# A helical minibinder on hydroxyquinol 1,2-dioxygenase

We started with a 92-residue minibinder that laid two helices against hydroxyquinol 1,2-dioxygenase from Acinetobacter, or possibly one domain of that enzyme. Every structure and binding outcome here came from computed models of the pair, and none was measured.

Target sequence: MTAYTTKFGSLKDYEKGSIQIVQGEATNYAFSNVFEVAEHATAYDKIVVGLNQKYVIETVRAEGQSVWYTASHDEFVVVMDGEVRVDFLKLKSTVNVEIEGTQLAGELPDGTPMGYVVLKKGHQAILPAGSAYRFEANDPSVLLIQTIKGPLSLEKWSEICLK

Starting binder: SDDEDFQKLMLKKQKLMLNNLKDIMQDMIQQINEQIDLIDEAIEEADEDDEEEKENLEEIRDDLKQQKKALEEVIADAIQEMERAMKELLFS

Helix 1 made most of the contacts. Its Q14, M17, L18 and L21 gathered around the target's F76, on a largely hydrophobic stretch of strands, while its K13 and N20 reached the target's D74 and Q146. Helix 2 ran alongside, from the target's N33 to H123.

Each mutant was built on, and compared with, the best design so far, which we call the reference.

## Helix 1 and the target's strands

We began with I24R, and predicted affinity fell sharply. The binder's I24 had rested against the target's N52 and I57, but the mutant could not be placed with confidence. Arginine probably brought too much length and charge to a site suited to a compact hydrophobic group.

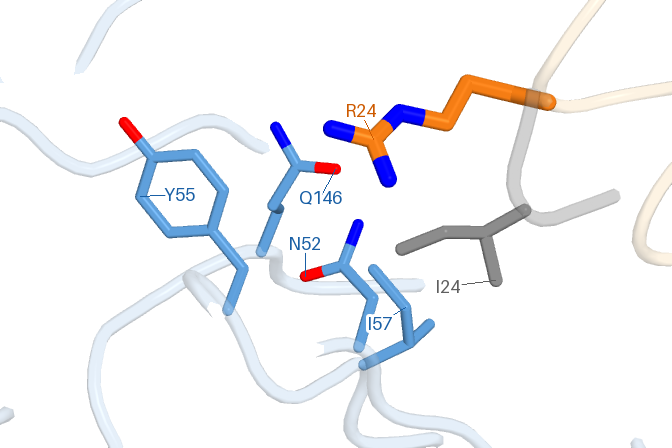
I24R laid onto the earlier pose near target N52, Y55, I57 and Q146, with the old side chain gray, the new one orange and target residues blue. Throughout, dashed lines are the polar contacts of just the one model drawn; the description keeps to bonds found in a majority of the models.

F6M+L18I+E73R was predicted to impair binding severely. On the binder, F6 had made no steady contact, L18 had touched the target's F76, and E73 had formed a salt bridge with the target's K121. No reliable pose emerged, so altered packing and reversed charge could not be told apart as causes.

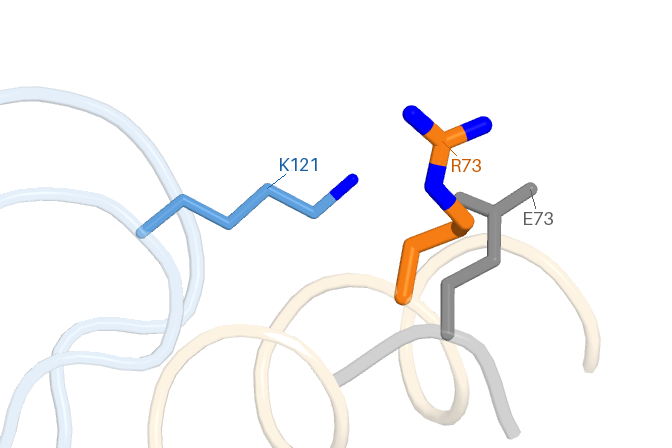
E73R laid onto the earlier pose beside target K121.

With Q14F+M17Q+L21F, predicted affinity dropped steeply. All three binder positions had touched the target's F76, and the model now failed to settle on a complex. Two rigid rings may have crowded that patch, or glutamine may have been a poor substitute for the greasy M17.

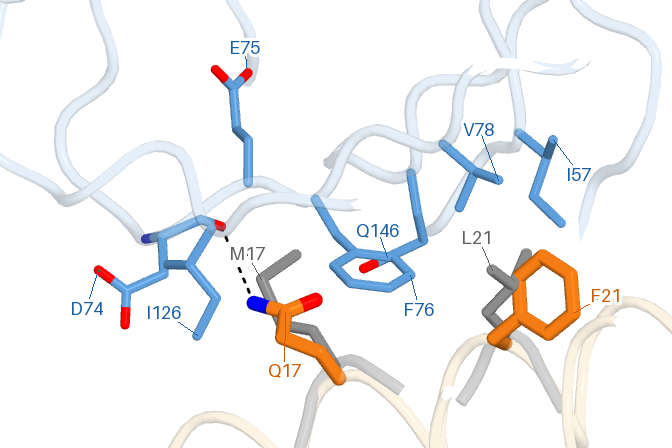
M17Q and L21F among target I57, F76, V78, I126 and Q146.

Q31M+A42I+D63S lowered predicted affinity. Position 31 moved from the target's F31 to F8. Of the two previously idle positions, I42 grazed the target's A26 and S63 hydrogen-bonded to its N33 and E36. Meanwhile the binder's M17 lost the target's Y55, and its L21 lost I57, so gains at the edge may have been outweighed by looser central packing.

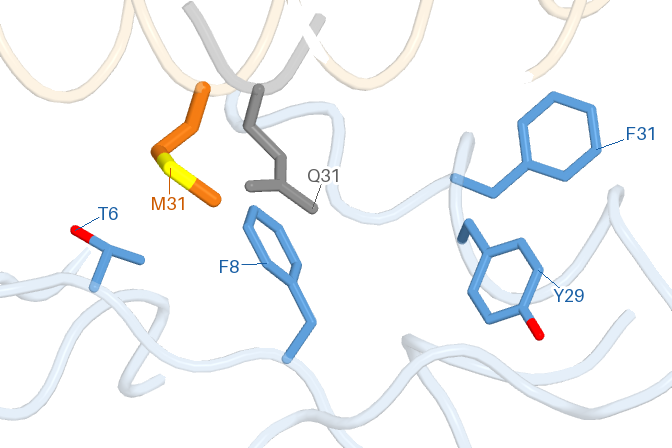
Q31M near target T6, F8, Y29 and F31.

Next came Q14T+M17F+L21V, with a large fall in predicted affinity and no trustworthy pose. Threonine and valine are shorter than the residues they replaced and less comfortable in a helix, while phenylalanine lacks methionine's flexibility. Any of these could have spoiled the fit around the target's F76.

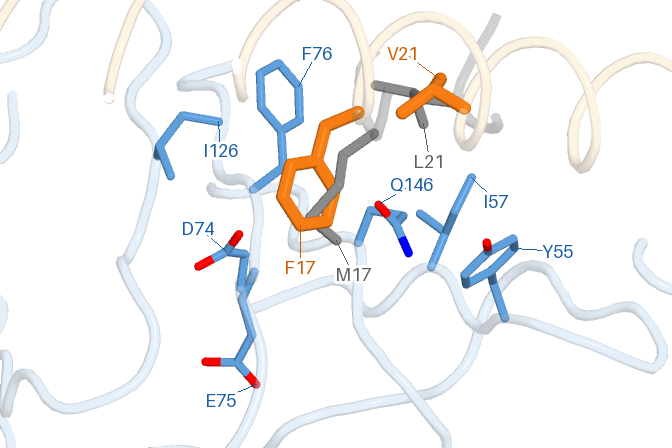
M17F and L21V facing target Y55, I57, F76 and Q146.

## The rim and the patch around target F76

Q35R+E59R+D77Y left predicted affinity about level. Position 35 traded the target's A30 for the rings of F8 and F31, and position 77 went from brushing the target's K121 and G122 to packing on them. The binder's M28 also gained the target's V49, while position 59 stayed uninvolved. The added contacts brought no net benefit, and we kept none of these swaps.

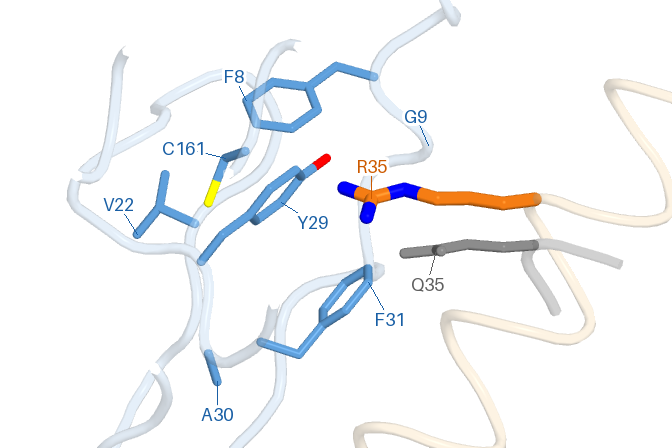
Q35R near target F8, Y29, A30 and F31.

Q14F on its own was predicted to impair binding heavily. The binder's glutamine had fitted against the target's F76, Q124, A125 and I126, and with phenylalanine the pose became uncertain. This suggested a site that favored a slim, polar-tipped side chain. It also showed that this swap could have accounted for the earlier triple mutant's loss.

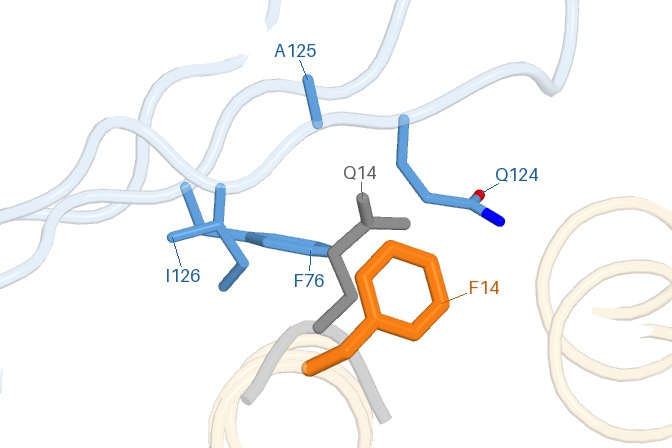
Q14F beside target F76, Q124, A125 and I126.

For L18P, predicted affinity plunged. The leucine's contact with the target's F76 gave way to no dependable arrangement. Proline cannot donate a backbone hydrogen bond, so it probably distorted helix 1 in the middle of its binding face.

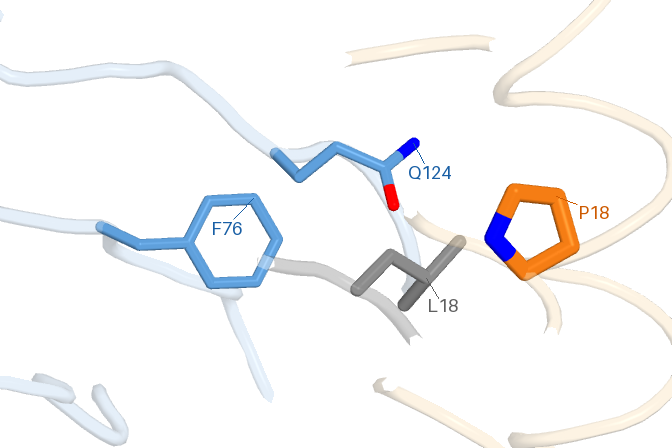
L18P laid onto the earlier pose near target F76 and Q124.

## Helix 2 and neighboring positions

Q35N+A42E+A78I brought a steep decline in predicted affinity, with no convincing complex. The binder's Q35 had touched the target's A30, its A42 had been free, and its A78 had sat against the target's G122. Isoleucine may have been too large for that close approach, although it was never tested separately.

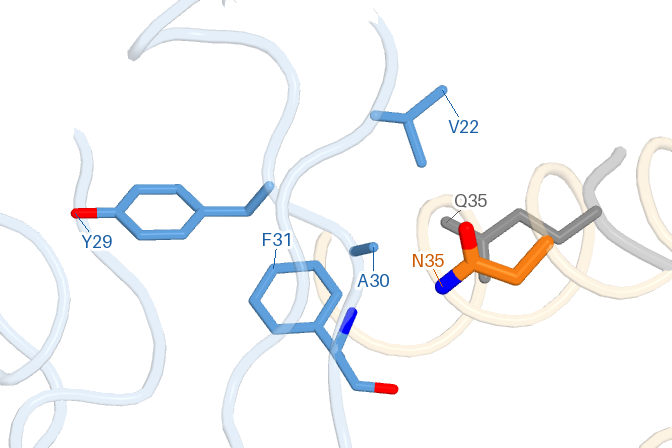
Q35N laid onto the earlier pose near target Y29, A30 and F31.

M17Q+I24N+Q67E was also predicted to weaken binding greatly. Two hydrophobic binder residues, which had covered the target's Y55, F76 and I57, became polar. Glutamate also removed the amide with which Q67 could donate a hydrogen bond to the backbone of the target's V34. Each was a plausible reason why the model found no secure pose.

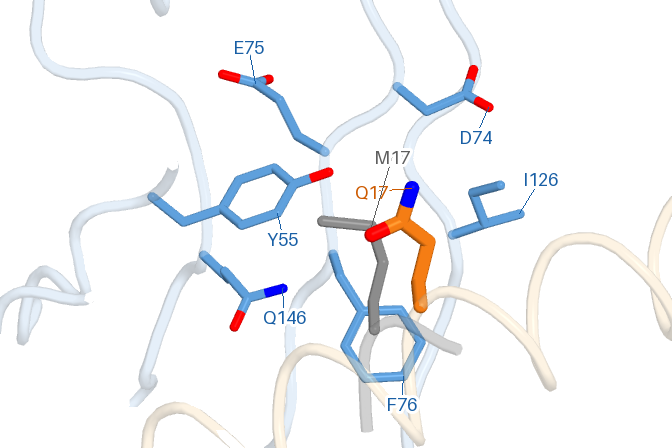
M17Q facing target Y55, D74, F76, I126 and Q146.

After D63F, predicted affinity fell a long way, and the binder's placement was unclear. The aspartate had made no steady contact, so lost interactions did not explain this. Serine here had reached the target's N33 and E36, hinting at polar surroundings that a large ring might not suit.

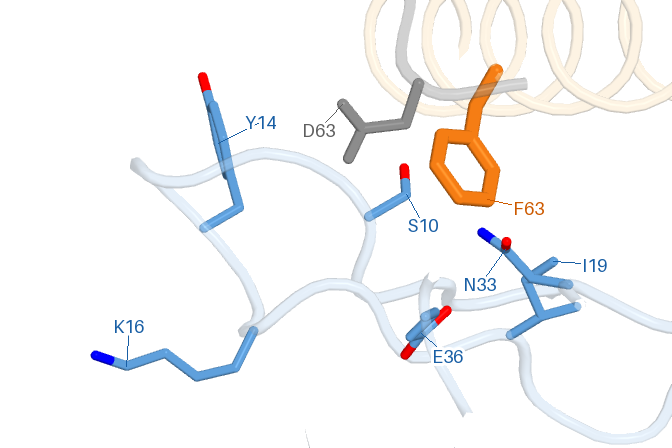
D63F near target Y14, K16, I19, N33 and E36.

E73Q+V74F+E81S cut predicted affinity sharply. Position 73 exchanged its salt bridge with the target's K121 for contacts with Y4 and T6. Position 74 kept the target's M80 but lost K121, and position 81 let go of the target's H123. The pose shifted, giving the binder's I24 more neighbors but pulling its M10, Q14 and M17 off the target's P128, Q124 and Y55, respectively. The bulkier residue at 74 may have levered the binder aside.

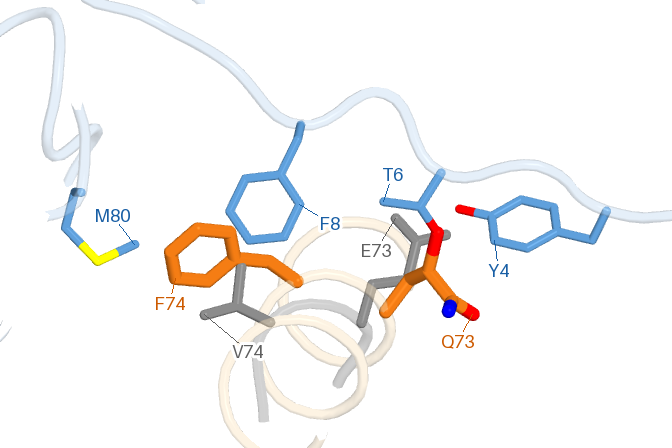
V74F and E73Q near target Y4, T6, F8 and M80, with the old binder laid onto the new pose.

## Along the length of helix 1

We then tried Q35R alone, and predicted affinity rose. Where glutamine had touched the target's A30, arginine packed on its F8 and Y14 and hydrogen-bonded to Y14. The binder's M28 gained the target's V49, though its M10 lost P128. Arginine's reach and flat, hydrogen-bonding tip seemed to suit this aromatic rim, a benefit that its earlier companion swaps may have masked. This mutant became the reference.

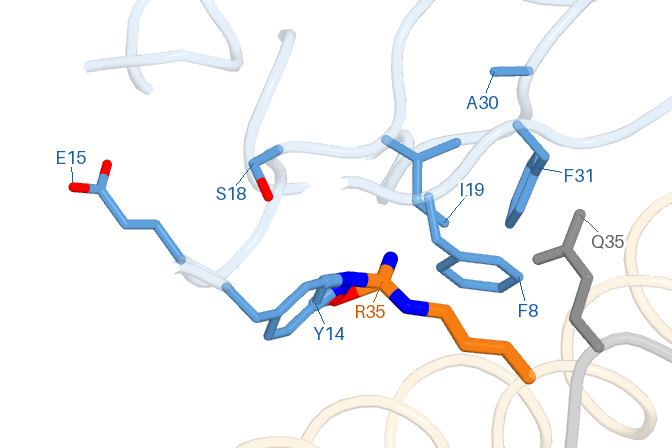
Q35R near target F8, Y14, A30 and F31.

Adding K13R+L21M+A42L was predicted to improve binding. Position 13 kept its salt bridge with the target's D74 but left I126, and position 42 remained out of contact. M21 retained leucine's contacts with the target's I57, F76 and V78 and added packing on L144 and Q146.

Elsewhere, the binder's Q14 gained a hydrogen bond to the target's Q124 and its M10 recovered P128, while its M17 lost I126 and its M25 lost M80. Flexible methionine may have filled the hydrophobic site more fully, but no swap was isolated. All three joined Q35R in the new reference.

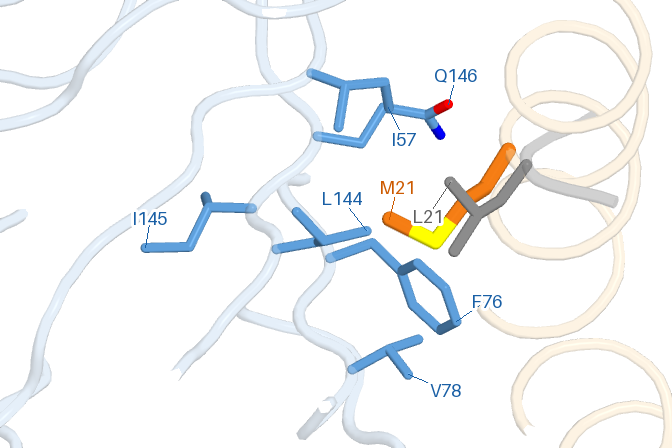
L21M among target I57, F76, V78, L144 and Q146.

## Both helices and the loops they face

E53P made little difference to predicted affinity. Neither residue held a steady target contact, and the only gain was the binder's D77 settling on the target's G122. Proline was apparently tolerated here, near the start of helix 2 and away from the central patch, but we did not retain it.

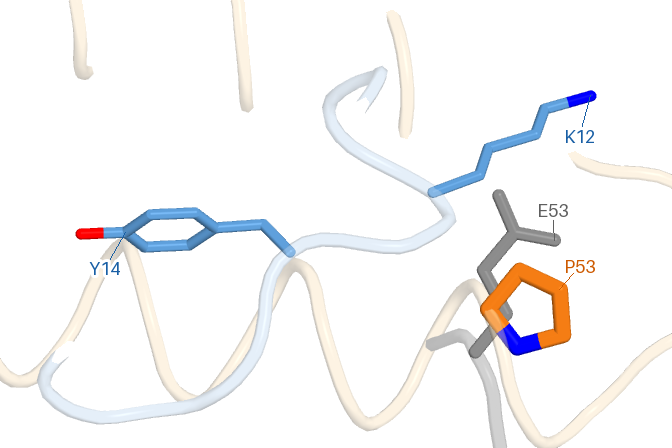
E53P near target K12 and Y14.

Q14F, now on the updated reference, sent predicted affinity far down. The ring touched the same target residues as glutamine but could not make its hydrogen bonds to the target's Q124 and the backbone of I126. The pose moved, and the binder's V74 lost the target's K121. Packing alone, it seemed, could not replace the amide.

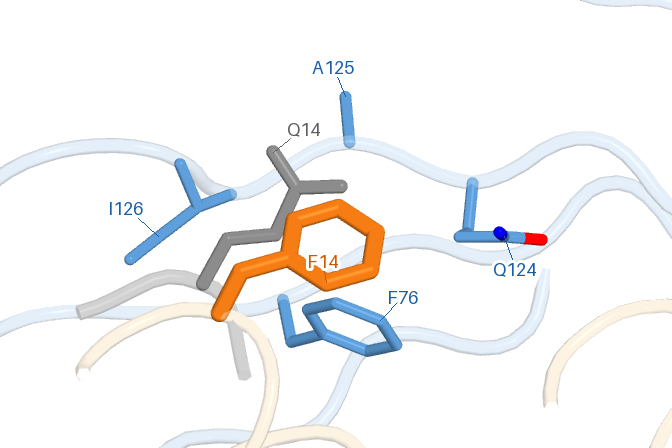
Q14F against target F76, Q124, A125 and I126.

With D27A+E53L+I60M, predicted affinity held roughly steady. Position 27 stayed clear of the target, position 53 picked up the target's L11, and position 60 moved from L11 to F8 and Y14. This looked like an even trade at the periphery, and the reference stood.

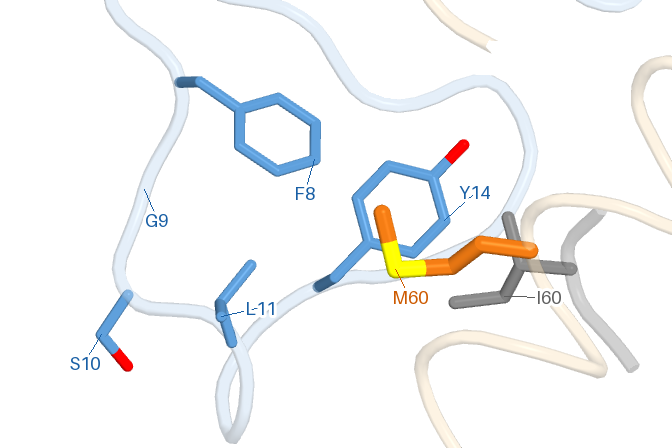
I60M near target F8, L11 and Y14.

E73K left predicted affinity essentially unchanged, and we did not adopt it. The salt bridge to the target's K121 vanished, as did the binder's V74 contact with that lysine. The bridge therefore probably contributed little, making its loss an unlikely explanation for the earlier mutants that changed position 73.

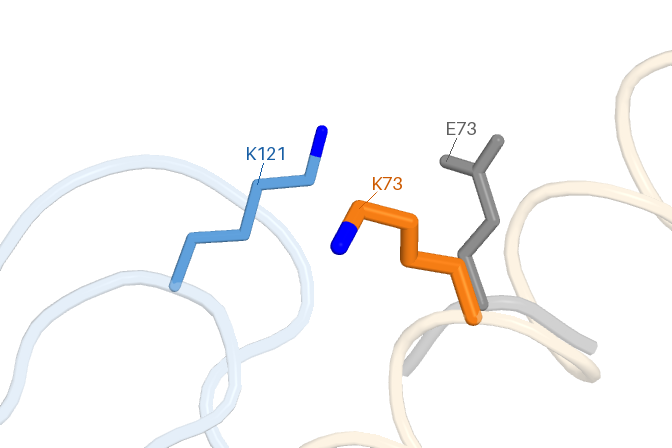
E73K beside target K121.

## The whole interface

The best design carried K13R+L21M+Q35R+A42L. Its predicted affinity was far higher than that of the start, and its interface was modeled with confidence.

Final binder: SDDEDFQKLMLKRQKLMLNNMKDIMQDMIQQINERIDLIDELIEEADEDDEEEKENLEEIRDDLKQQKKALEEVIADAIQEMERAMKELLFS

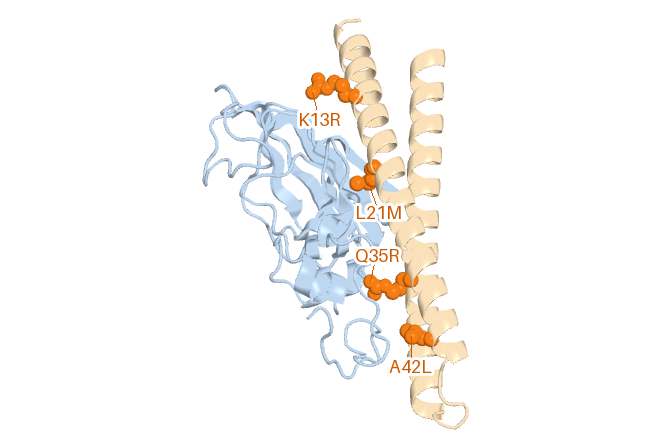
The final complex, with the target pale blue, the binder pale orange and the side chains changed from the start as orange spheres.

The predictions favored an unbroken helix 1 laid across the target's Y55, I57, F76 and V78. Binder positions 17, 18, 21 and 24 carried that contact with hydrophobic, nonaromatic side chains: methionine, leucine, methionine and isoleucine in the best design. The evidence at 17 and 21 came only from combined swaps.

Around that core, the models favored glutamine at binder position 14 for its hydrogen bonds, and retained a positive residue at 13 facing the target's D74 and asparagine at 20 facing N52 and Q146. Arginine at 35 was the only swap predicted to help on its own. Its exact partners were uncertain, since the final model placed it on the target's L11 and Y29.

On helix 2, the best design kept Q67 against the target's backbone and small side chains at 74 and 78, while the charge at 73 mattered little. The predictions argued most clearly against phenylalanine at 14 or 63, proline at 18 and arginine at 24, and they gave no reward for extra rim contacts when the central packing loosened.